The starting design is an antibody Fv whose heavy and light chains sit together against strands and loops of a DUF5666 domain-containing protein from Streptomyces.

Target sequence: MTARQSLTEAVQRAASRAVAQEAPGWLIATVTATYADGTVDIATSRGPVEKVRRLKSYSTPAVGDMVKVDYNSDGNWIVAGSLATS

Starting design: VH: QITLKESGPTLVKPTQTLTLTCTFSGFSLGLGNVGISWIRQPPGKALEWLALIFGLDGKSNNPSLKSRLTVTKDTSKNQVVLTMTNMDPVDTATYYCARFVSRIGFGYWGQGTLVTVSS VL: DIQMTQSPSSLSTSVGDRVTITCRASQGVTKHLAWYQQKPGKAPKLLIYEASKLQSGVASRFSGSGSGTDFTFTISSLQPEDVATYFCQQLGYTPFTFGQGTKLEIK

The predicted pose of the binder on its target:
């Protein structure tokens, strides 16, 4: 691999990493803690996230719920709701 | 058939580390709504929830004991391990592992193991 | 942490009597509340979940009601085998917390 090819691949990897880290998206997570202030802790494939806000439509959160979590480039993390179990 | 069983030492000296193993069968920790919890009961006193672990390595510990507790799992062996550091006589209790299901609670328990902490 | 206060702490009554035990949570836990029975030397047995739902295999004389902060557990007609300690557990907020228990005895 030439020095130019190696640099090009390094830049491409860095750009792909930046897009993955900054782009909006969503995850499936497990609720691991519930708090009186209306937030929850979640376990995601990217690690734990603490004190995440939830939509009001997810009105009775419970530990162990599997949830859809949305995130955006502004650093907002929001639990959108739980997955059906039946 | 769902079963859980606690194993480990029954006598520990103050300052030592307690390690307990929960061996379970008849279910798996799966995707997320089923977990294993550690719960203890000092003689004649109320139950105290210690920790909970889910199949995706989601964990929750009682904040009052968080610095002393570690919970790990080995899904290939159907085991969950509790480690509790710096044991004190006030930690003398029966230790249970129990199966947690979201929105239900603890429907299946091990028989419990009494751990006595004394010199 | 959510404090769970049970009442009474002990109760002595006759076979066939209606038994009522209450739990009060220091903050609302919606319906995330369970009731357990524990006999000496045994692990707890889940009786009621989600405040009012009967666990499979549990006798129909056991029931629960309530939401928010005030919860009631009832045995409609006490049987000899019901001698045990009964306690509630909230699952609305972490850490999960248990009531101190109600010791039930027969006169």
């Amino acid at each position: 691999m030439t020095a130019r090819q190696s640099l090009t691949e390094a830049v491409q990897r860095a750009a792909s990493r930046a897009v993955a880290q900054e782009a909006p998206g969503w995850l499936i997570a497990t609720v691991t803690a519930t708090y009186a202030d209306g937030t929850v802790d979640i376990a995601t494939s990217r690690g734990p996230v603490e004190k995440v806000r939830r939509l009001k439509s997810y009105s009775t959160p419970a530990v162990g719920d599997m949830v859809k979590v949305d995130y955006n480039s502004d650093g907002n993390w929001i639990v959108a709701g739980s997955l059906a179990t039946s | 058939q769902i079963t859980l069983k606690e194993s480990g030492p029954t006598l520990v000296k103050p300052t030592q580390t307690l390690t307990l193993t929960c061996t379970f069968s008849g279910f798996s920790l799966g995707l997320g709504n089923v977990g294993i919890s550690w719960i203890r009961q000092p003689p004649g006193k109320a139950l105290e929830w210690l920790a909970l672990i889910f199949g995706l390595d989601g964990k929750s510990n009682n904040p009052s004991l968080k610095s002393r507790l570690t919970v790990t799992k080995d899904t290939s062996k159907n085991q969950v391990v509790l480690t509790m550091t710096n044991m004190d006589p006030v930690d003398t209790a029966t230790y249970y592992c129990a199966r947690f299901v979201s929105r239900i609670g603890f429907g299946y328990w091990g028989q419990g193991t009494l751990v006595t902490v004394s010199s | 942490d959510i404090q769970m206060t049970q009442s009474p702490s002990s109760l002595s009554t006759s076979v066939g009597d209606r038994v009522t035990i209450t739990c009060r949570a220091s903050q609302g836990v919606t319906k995330h509340l369970a009731w357990y029975q524990q006999k000496p030397g045994k692990a707890p047995k889940l009786l009621i979940y989600e405040a009012s739902k009967l666990q499979s295999g549990v006798a129909s004389r056991f029931s629960g009601s309530g939401s928010g902060t005030d919860f009631t557990f009832t045995i409609s007609s006490l049987q000899p085998e019901d001698v045990a300690t009964y306690f509630c557990q909230q699952l609305g907020y972490t850490p999960f917390t248990f009531g101190q228990g109600t010791k039930l005895e027969i006169k």

All structures and outcomes here come from computational predictions of the interface, and none is measured. Residues are numbered sequentially along each chain, not by an antibody scheme.

The design holds two stretches of the target. Along the first, from Thr30 to Ala36, heavy Ser60 hydrogen-bonds to the backbone of Thr32, light Gly92 and Thr94 hydrogen-bond to Thr34, and light Tyr93 lies across Thr34, Tyr35 and Ala36. In the second, from Thr60 to Met66, the target's Val63 is surrounded by heavy Phe54, heavy Phe100 and light Phe96, while heavy Ser102, heavy Arg103 and light His32 make polar contacts nearby.

Round 1 changes heavy Leu31 to Tyr, and the variant should bind about as well as the starting design. In CDR-H1, the leucine only grazes the target's Thr30 and Met66, and the tyrosine finds no lasting contact. There is little to lose here, and the larger ring appears to go unused. Leucine stays.

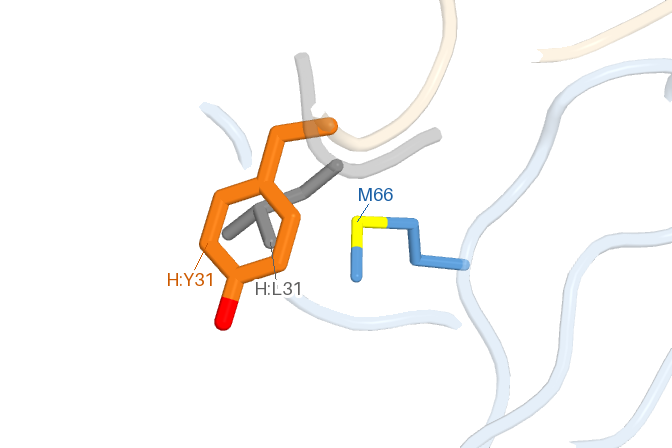
Heavy Leu31 to Tyr beside target Met66, with the old side chain in gray, the new one in orange and the target's residues in blue. These views use one predicted model apiece and draw its polar contacts as dashes; the text follows the consensus of the predictions, so the two can differ.

Round 2 takes heavy Ser60 to Thr, and the prediction places it level with the starting design. This CDR-H2 serine rests against the target's Thr32 and hydrogen-bonds to its backbone. Threonine keeps the packing without the bond, which suggests that the bond is dispensable when a small residue still fits there. The edit is not kept.

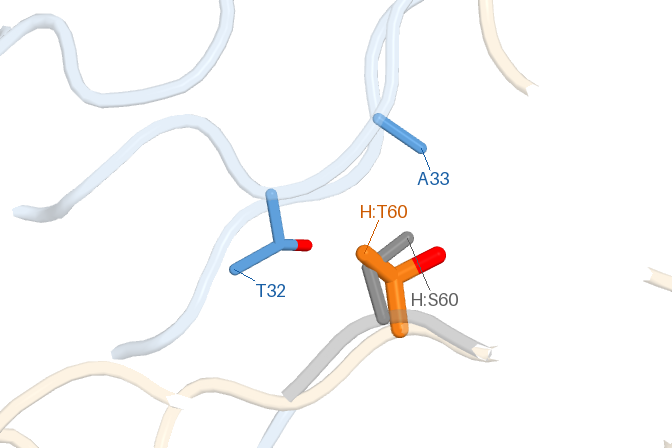
Heavy Ser60 to Thr, with target Thr32 and Ala33.

In round 3, heavy Leu31 to Ile gives a modelled interface about equal to the starting one. Isoleucine brushes the target's Met66 and gives up the faint contact with Thr30. Leucine, tyrosine and isoleucine all fare alike, so this side chain probably contributes little. The design is left unchanged.

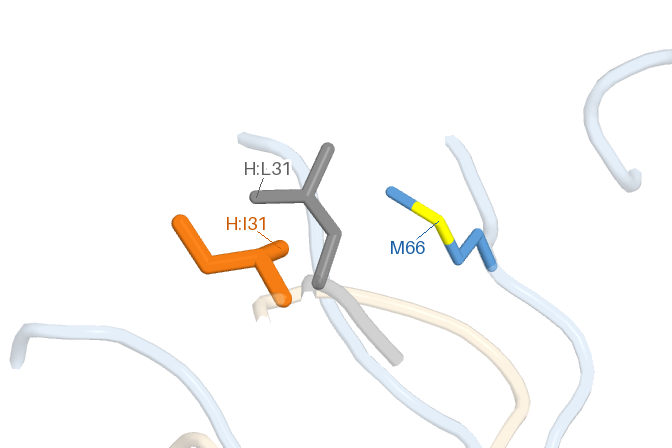
Heavy Leu31 to Ile, with target Met66.

Round 4, light Phe96 to His, leaves predicted affinity essentially unaltered. Either ring at this CDR-L3 position lies against the target's Val63, although with histidine, light Tyr93 loses its packing on target Thr34. A smaller, more polar ring seems able to cover the valine, but it offers no advantage and phenylalanine remains.

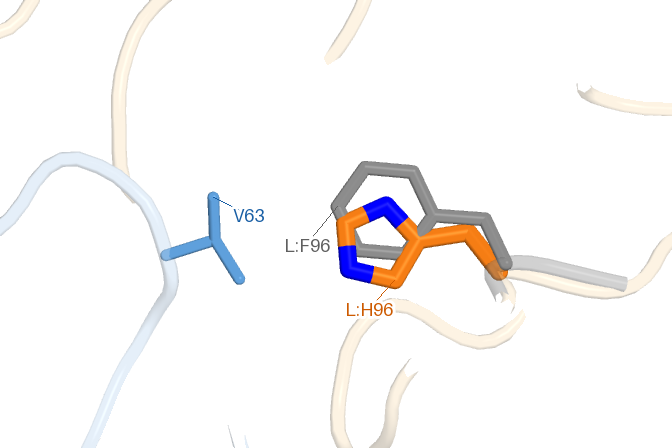
Light Phe96 to His, with target Val63.

For round 5, heavy Arg103 to Gln, the computed outcome against the starting design is a wash. From CDR-H3, arginine hydrogen-bonds to the target's Thr60 backbone, leans on Ala62 and forms a salt bridge with Asp65. Glutamine makes only a hydrogen bond to Asp65, while light His32 picks up the Thr60 backbone. That exchange may compensate, or the arginine's contacts may be worth less than they look. Arginine is retained.

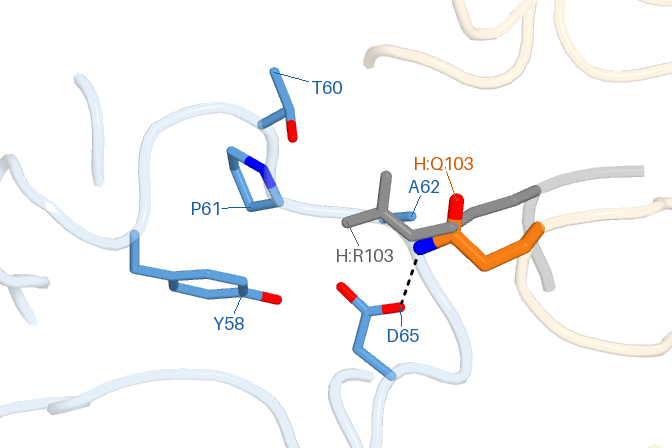
Heavy Arg103 to Gln, with target Thr60, Ala62 and Asp65.

Round 6 changes light His32 to Leu, and this variant should bind more tightly than the starting design. The CDR-L1 histidine hydrogen-bonds to the backbone of the target's Pro61, whereas leucine settles against Ala62. A polar group must shed water to form an interface hydrogen bond, so its net reward can be small, and a nonpolar side chain plausibly suits this proline and alanine surface better. The edit is carried forward, making this the best design so far.

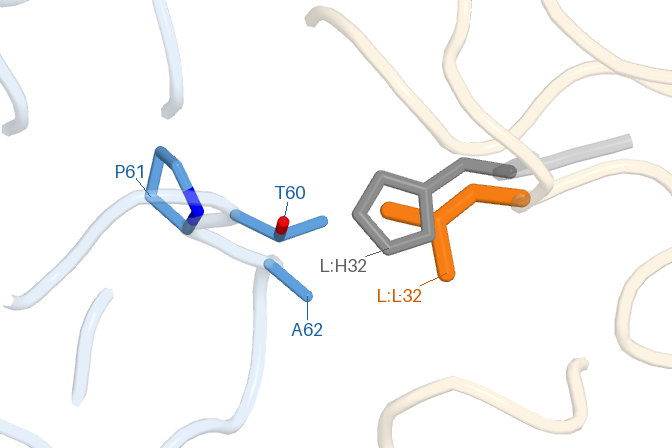
Light His32 to Leu, with target Thr60, Pro61 and Ala62.

Round 7 takes heavy Asn33 to Arg, which the prediction places above the best design so far. The CDR-H1 asparagine only skims the target's Gly64 and Met66. With arginine, the backbone hydrogen-bonds to the backbone of Gly64, and the residue reaches Thr85. No salt bridge appears, so the benefit probably comes from closer seating more than from charge. The edit joins light Leu32.

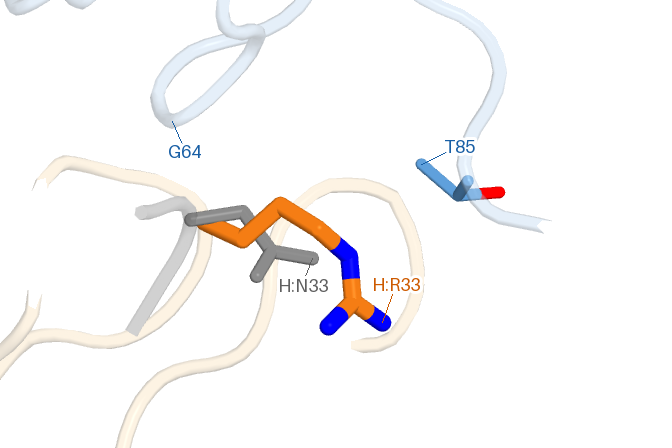
Heavy Asn33 to Arg, with target Gly64 and Thr85.

In round 8, light Tyr93 to Asp gives a modelled interface far worse than that of the best design so far. The CDR-L3 tyrosine spans the target's Thr34, Tyr35 and Ala36, but aspartate hardly reaches Thr34. Elsewhere, heavy Arg33 and Ser60 lose their hydrogen bonds to the target backbone, and light Thr30 comes off target Thr60. A short, charged side chain seems a poor substitute for a broad ring that may help seat both chains. Tyrosine stays.

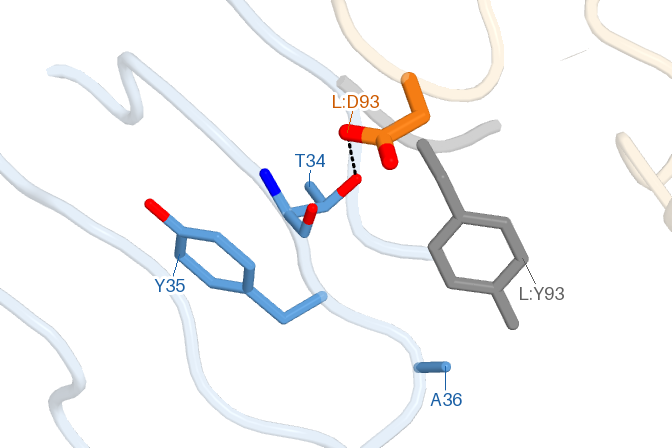
Light Tyr93 to Asp, with target Thr34, Tyr35 and Ala36.

Round 9, heavy Ser102 to Thr, makes no appreciable difference to predicted affinity. In CDR-H3, serine hydrogen-bonds to the target backbone at Val63 and Asp65, bonds to the Asp65 side chain and touches Gly64. Threonine bonds to the backbone at Val63 and Gly64 and packs along Val63 to Asp65. Its added packing may offset the lost bonds to the aspartate. Serine is kept.

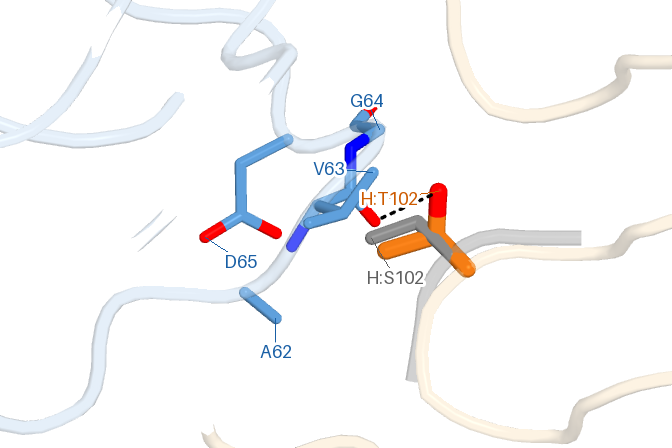
Heavy Ser102 to Thr, with target Val63, Gly64 and Asp65.

For round 10, heavy Phe54 to His, the computed outcome is a loss against the best design so far. This CDR-H2 phenylalanine bridges both stretches of the target, touching Thr30, Thr32, Val63 and Gly64. Histidine holds only Thr30, and the backbone bond from heavy Arg33 to target Gly64 disappears. The larger, nonpolar ring is apparently better at spanning this space, and it remains.

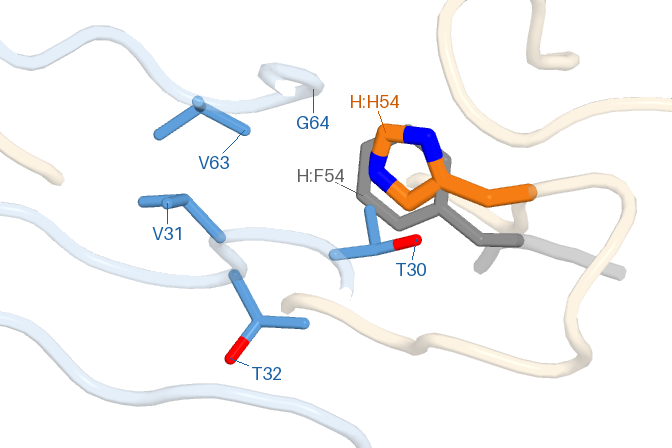
Heavy Phe54 to His, with target Thr30, Thr32, Val63 and Gly64.

Round 11 changes heavy Arg33 to Leu, and the variant should bind about as well as the best design so far. Leucine preserves the backbone bond to the target's Gly64 and the contact with Thr85, and it adds packing against Met66. An uncharged residue doing equally well supports the idea that fit matters more than charge here. Arginine continues in the design.

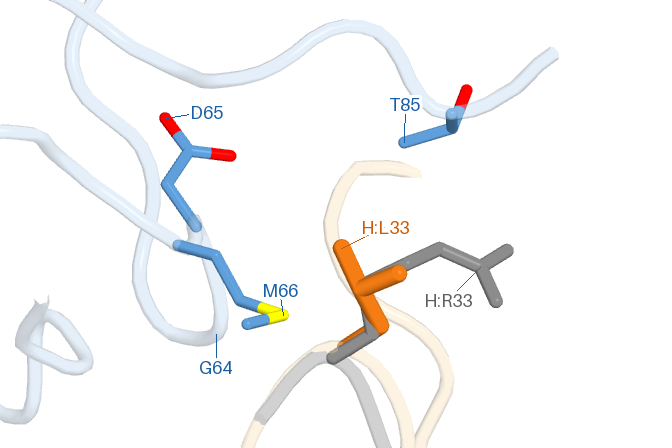
Heavy Arg33 to Leu, with target Gly64, Met66 and Thr85.

Round 12 takes heavy Arg103 to Gly, and the prediction puts it level with the best design so far. The salt bridge and the bond to target Thr60 vanish, leaving faint contact with Ala62 and Val63. Light Lys31 replaces light Thr30 against target Thr60, heavy Arg33 loses its bond to Gly64, and light Tyr93 leaves Thr34. The contacts do not explain why so much can go at no cost, but glutamine and glycine together suggest that the salt bridge is optional. The edit is not adopted.

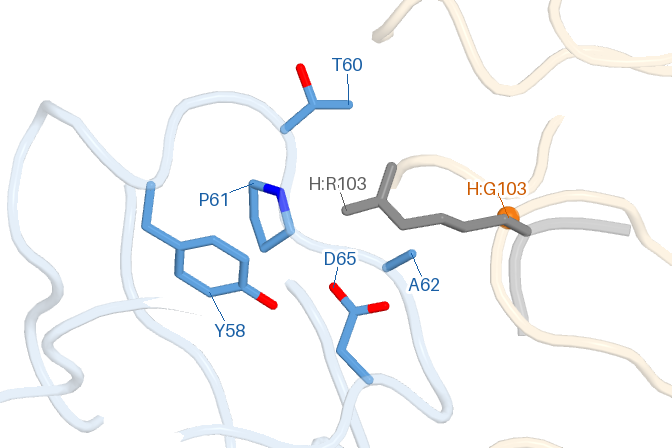
Heavy Arg103 to Gly, with target Thr60, Ala62 and Asp65.

In round 13, heavy Gly58 to Ala gives a modelled interface better than that of the best design so far. The CDR-H2 glycine makes only glancing contact with the target's Thr32 and Ala43. Alanine packs against target Thr30, though light Tyr93 loses its packing on Thr34. The new methyl group may fill a small gap, and it may also make the loop less flexible. The edit is carried forward with light Leu32 and heavy Arg33.

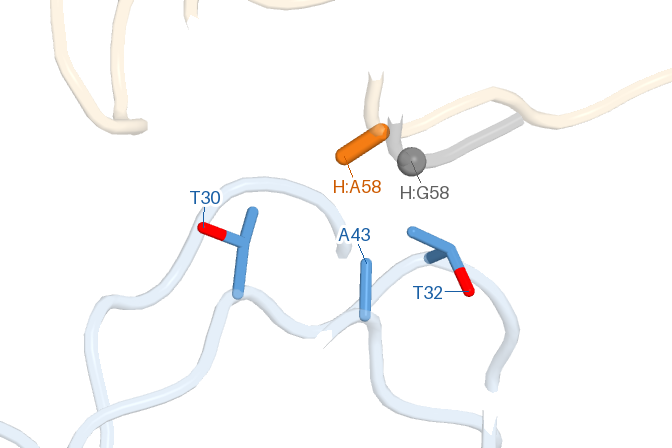
Heavy Gly58 to Ala, with target Thr30, Thr32 and Ala43.

Round 14, light Gly92 to Leu, sharply decreases predicted affinity. The backbone hydrogen bond from this CDR-L3 position to the target's Thr34 survives, and light Tyr93 regains that threonine. However, light Thr30 and Leu32 both lose target Thr60, and light Thr94 loses Ala33. A bulky side chain where there was none probably pushes its neighbours out of place. Glycine stays.

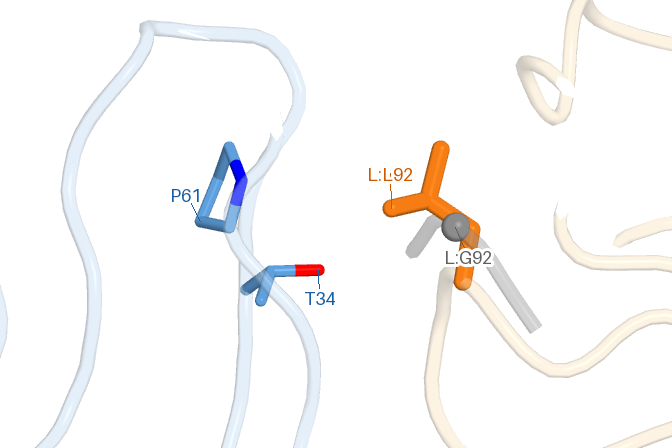
Light Gly92 to Leu, with target Thr34 and Pro61.

For round 15, heavy Ser60 to Arg, the computed outcome is a large loss against the best design so far. Arginine keeps the bond to the target's Thr32 backbone, adds one to its side chain and forms a salt bridge with Asp41, while light Tyr93 regains Thr34. Yet the packing on Thr32 goes, heavy Leu31 and Ala58 lose their contacts with target Thr30, and heavy Ser102 loses its bond to Val63. Where serine and threonine both fit, making room for arginine seems to cost more than its new bonds repay. The edit is dropped.

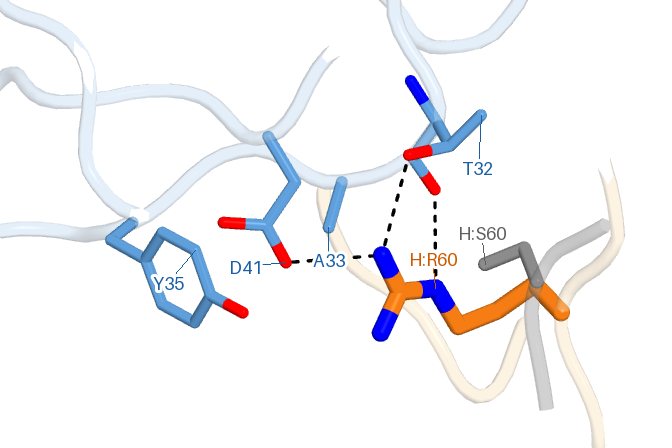
Heavy Ser60 to Arg, with target Thr32 and Asp41.

Round 16 changes heavy Ala58 to Phe, and the variant should bind less tightly than the best design so far. The ring lies against the target's Ala43 and Pro48, giving up alanine's contact with Thr30. Light Tyr93 recovers target Thr34, but heavy Arg33 loses Thr85. With alanine ahead of both glycine and phenylalanine, this position appears to suit a small side chain, and alanine is kept.

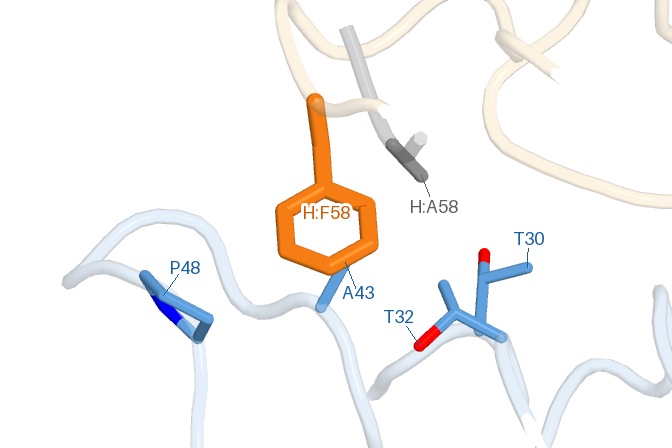
Heavy Ala58 to Phe, with target Thr30, Ala43 and Pro48.

The best design overall is the one from round 13, combining light His32 to Leu, heavy Asn33 to Arg and heavy Gly58 to Ala. It is predicted to bind far better than the starting design, and its interface is modelled with confidence.

Final design: VH: QITLKESGPTLVKPTQTLTLTCTFSGFSLGLGRVGISWIRQPPGKALEWLALIFGLDAKSNNPSLKSRLTVTKDTSKNQVVLTMTNMDPVDTATYYCARFVSRIGFGYWGQGTLVTVSS VL: DIQMTQSPSSLSTSVGDRVTITCRASQGVTKLLAWYQQKPGKAPKLLIYEASKLQSGVASRFSGSGSGTDFTFTISSLQPEDVATYFCQQLGYTPFTFGQGTKLEIK

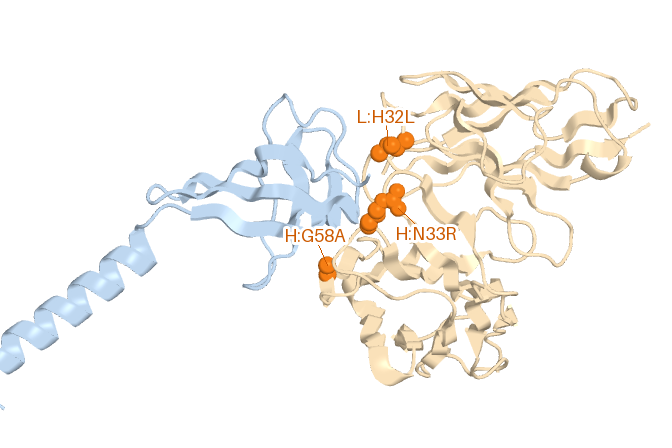
The whole final complex, with the target in pale blue, the binder in pale orange and the side chains that differ from the start as orange spheres.

Against this target, the predictions favor close packing supported by hydrogen bonds to its backbone. Large aromatic rings appear to carry the interface at light 93, over the target's Tyr35 and Ala36, and at heavy 54, between its Thr30 and Val63. Heavy Phe100 and light Phe96 also cover that valine, with histidine tolerated at light 96, and light Thr94 pairs with the target backbone at Thr34. Heavy Phe100 and light Thr94 are never edited, so their roles rest on contacts alone.

Around this core, the predictions favor nonpolar leucine at light 32 against target Ala62, arginine or leucine at heavy 33 to reach Thr85, and alanine at heavy 58 against Thr30. Small hydroxyl side chains suit heavy 60 and 102, and glycine suits light 92, while heavy 31 and 103 accept the replacements tried. The edits to avoid are those that add bulk at light 92, heavy 58 or heavy 60, or put smaller, more polar residues at light 93 or heavy 54. Salt bridges alone are a poor guide: the one to target Asp65 can go with no predicted penalty, and the one to Asp41 does not make up for a disturbed fit.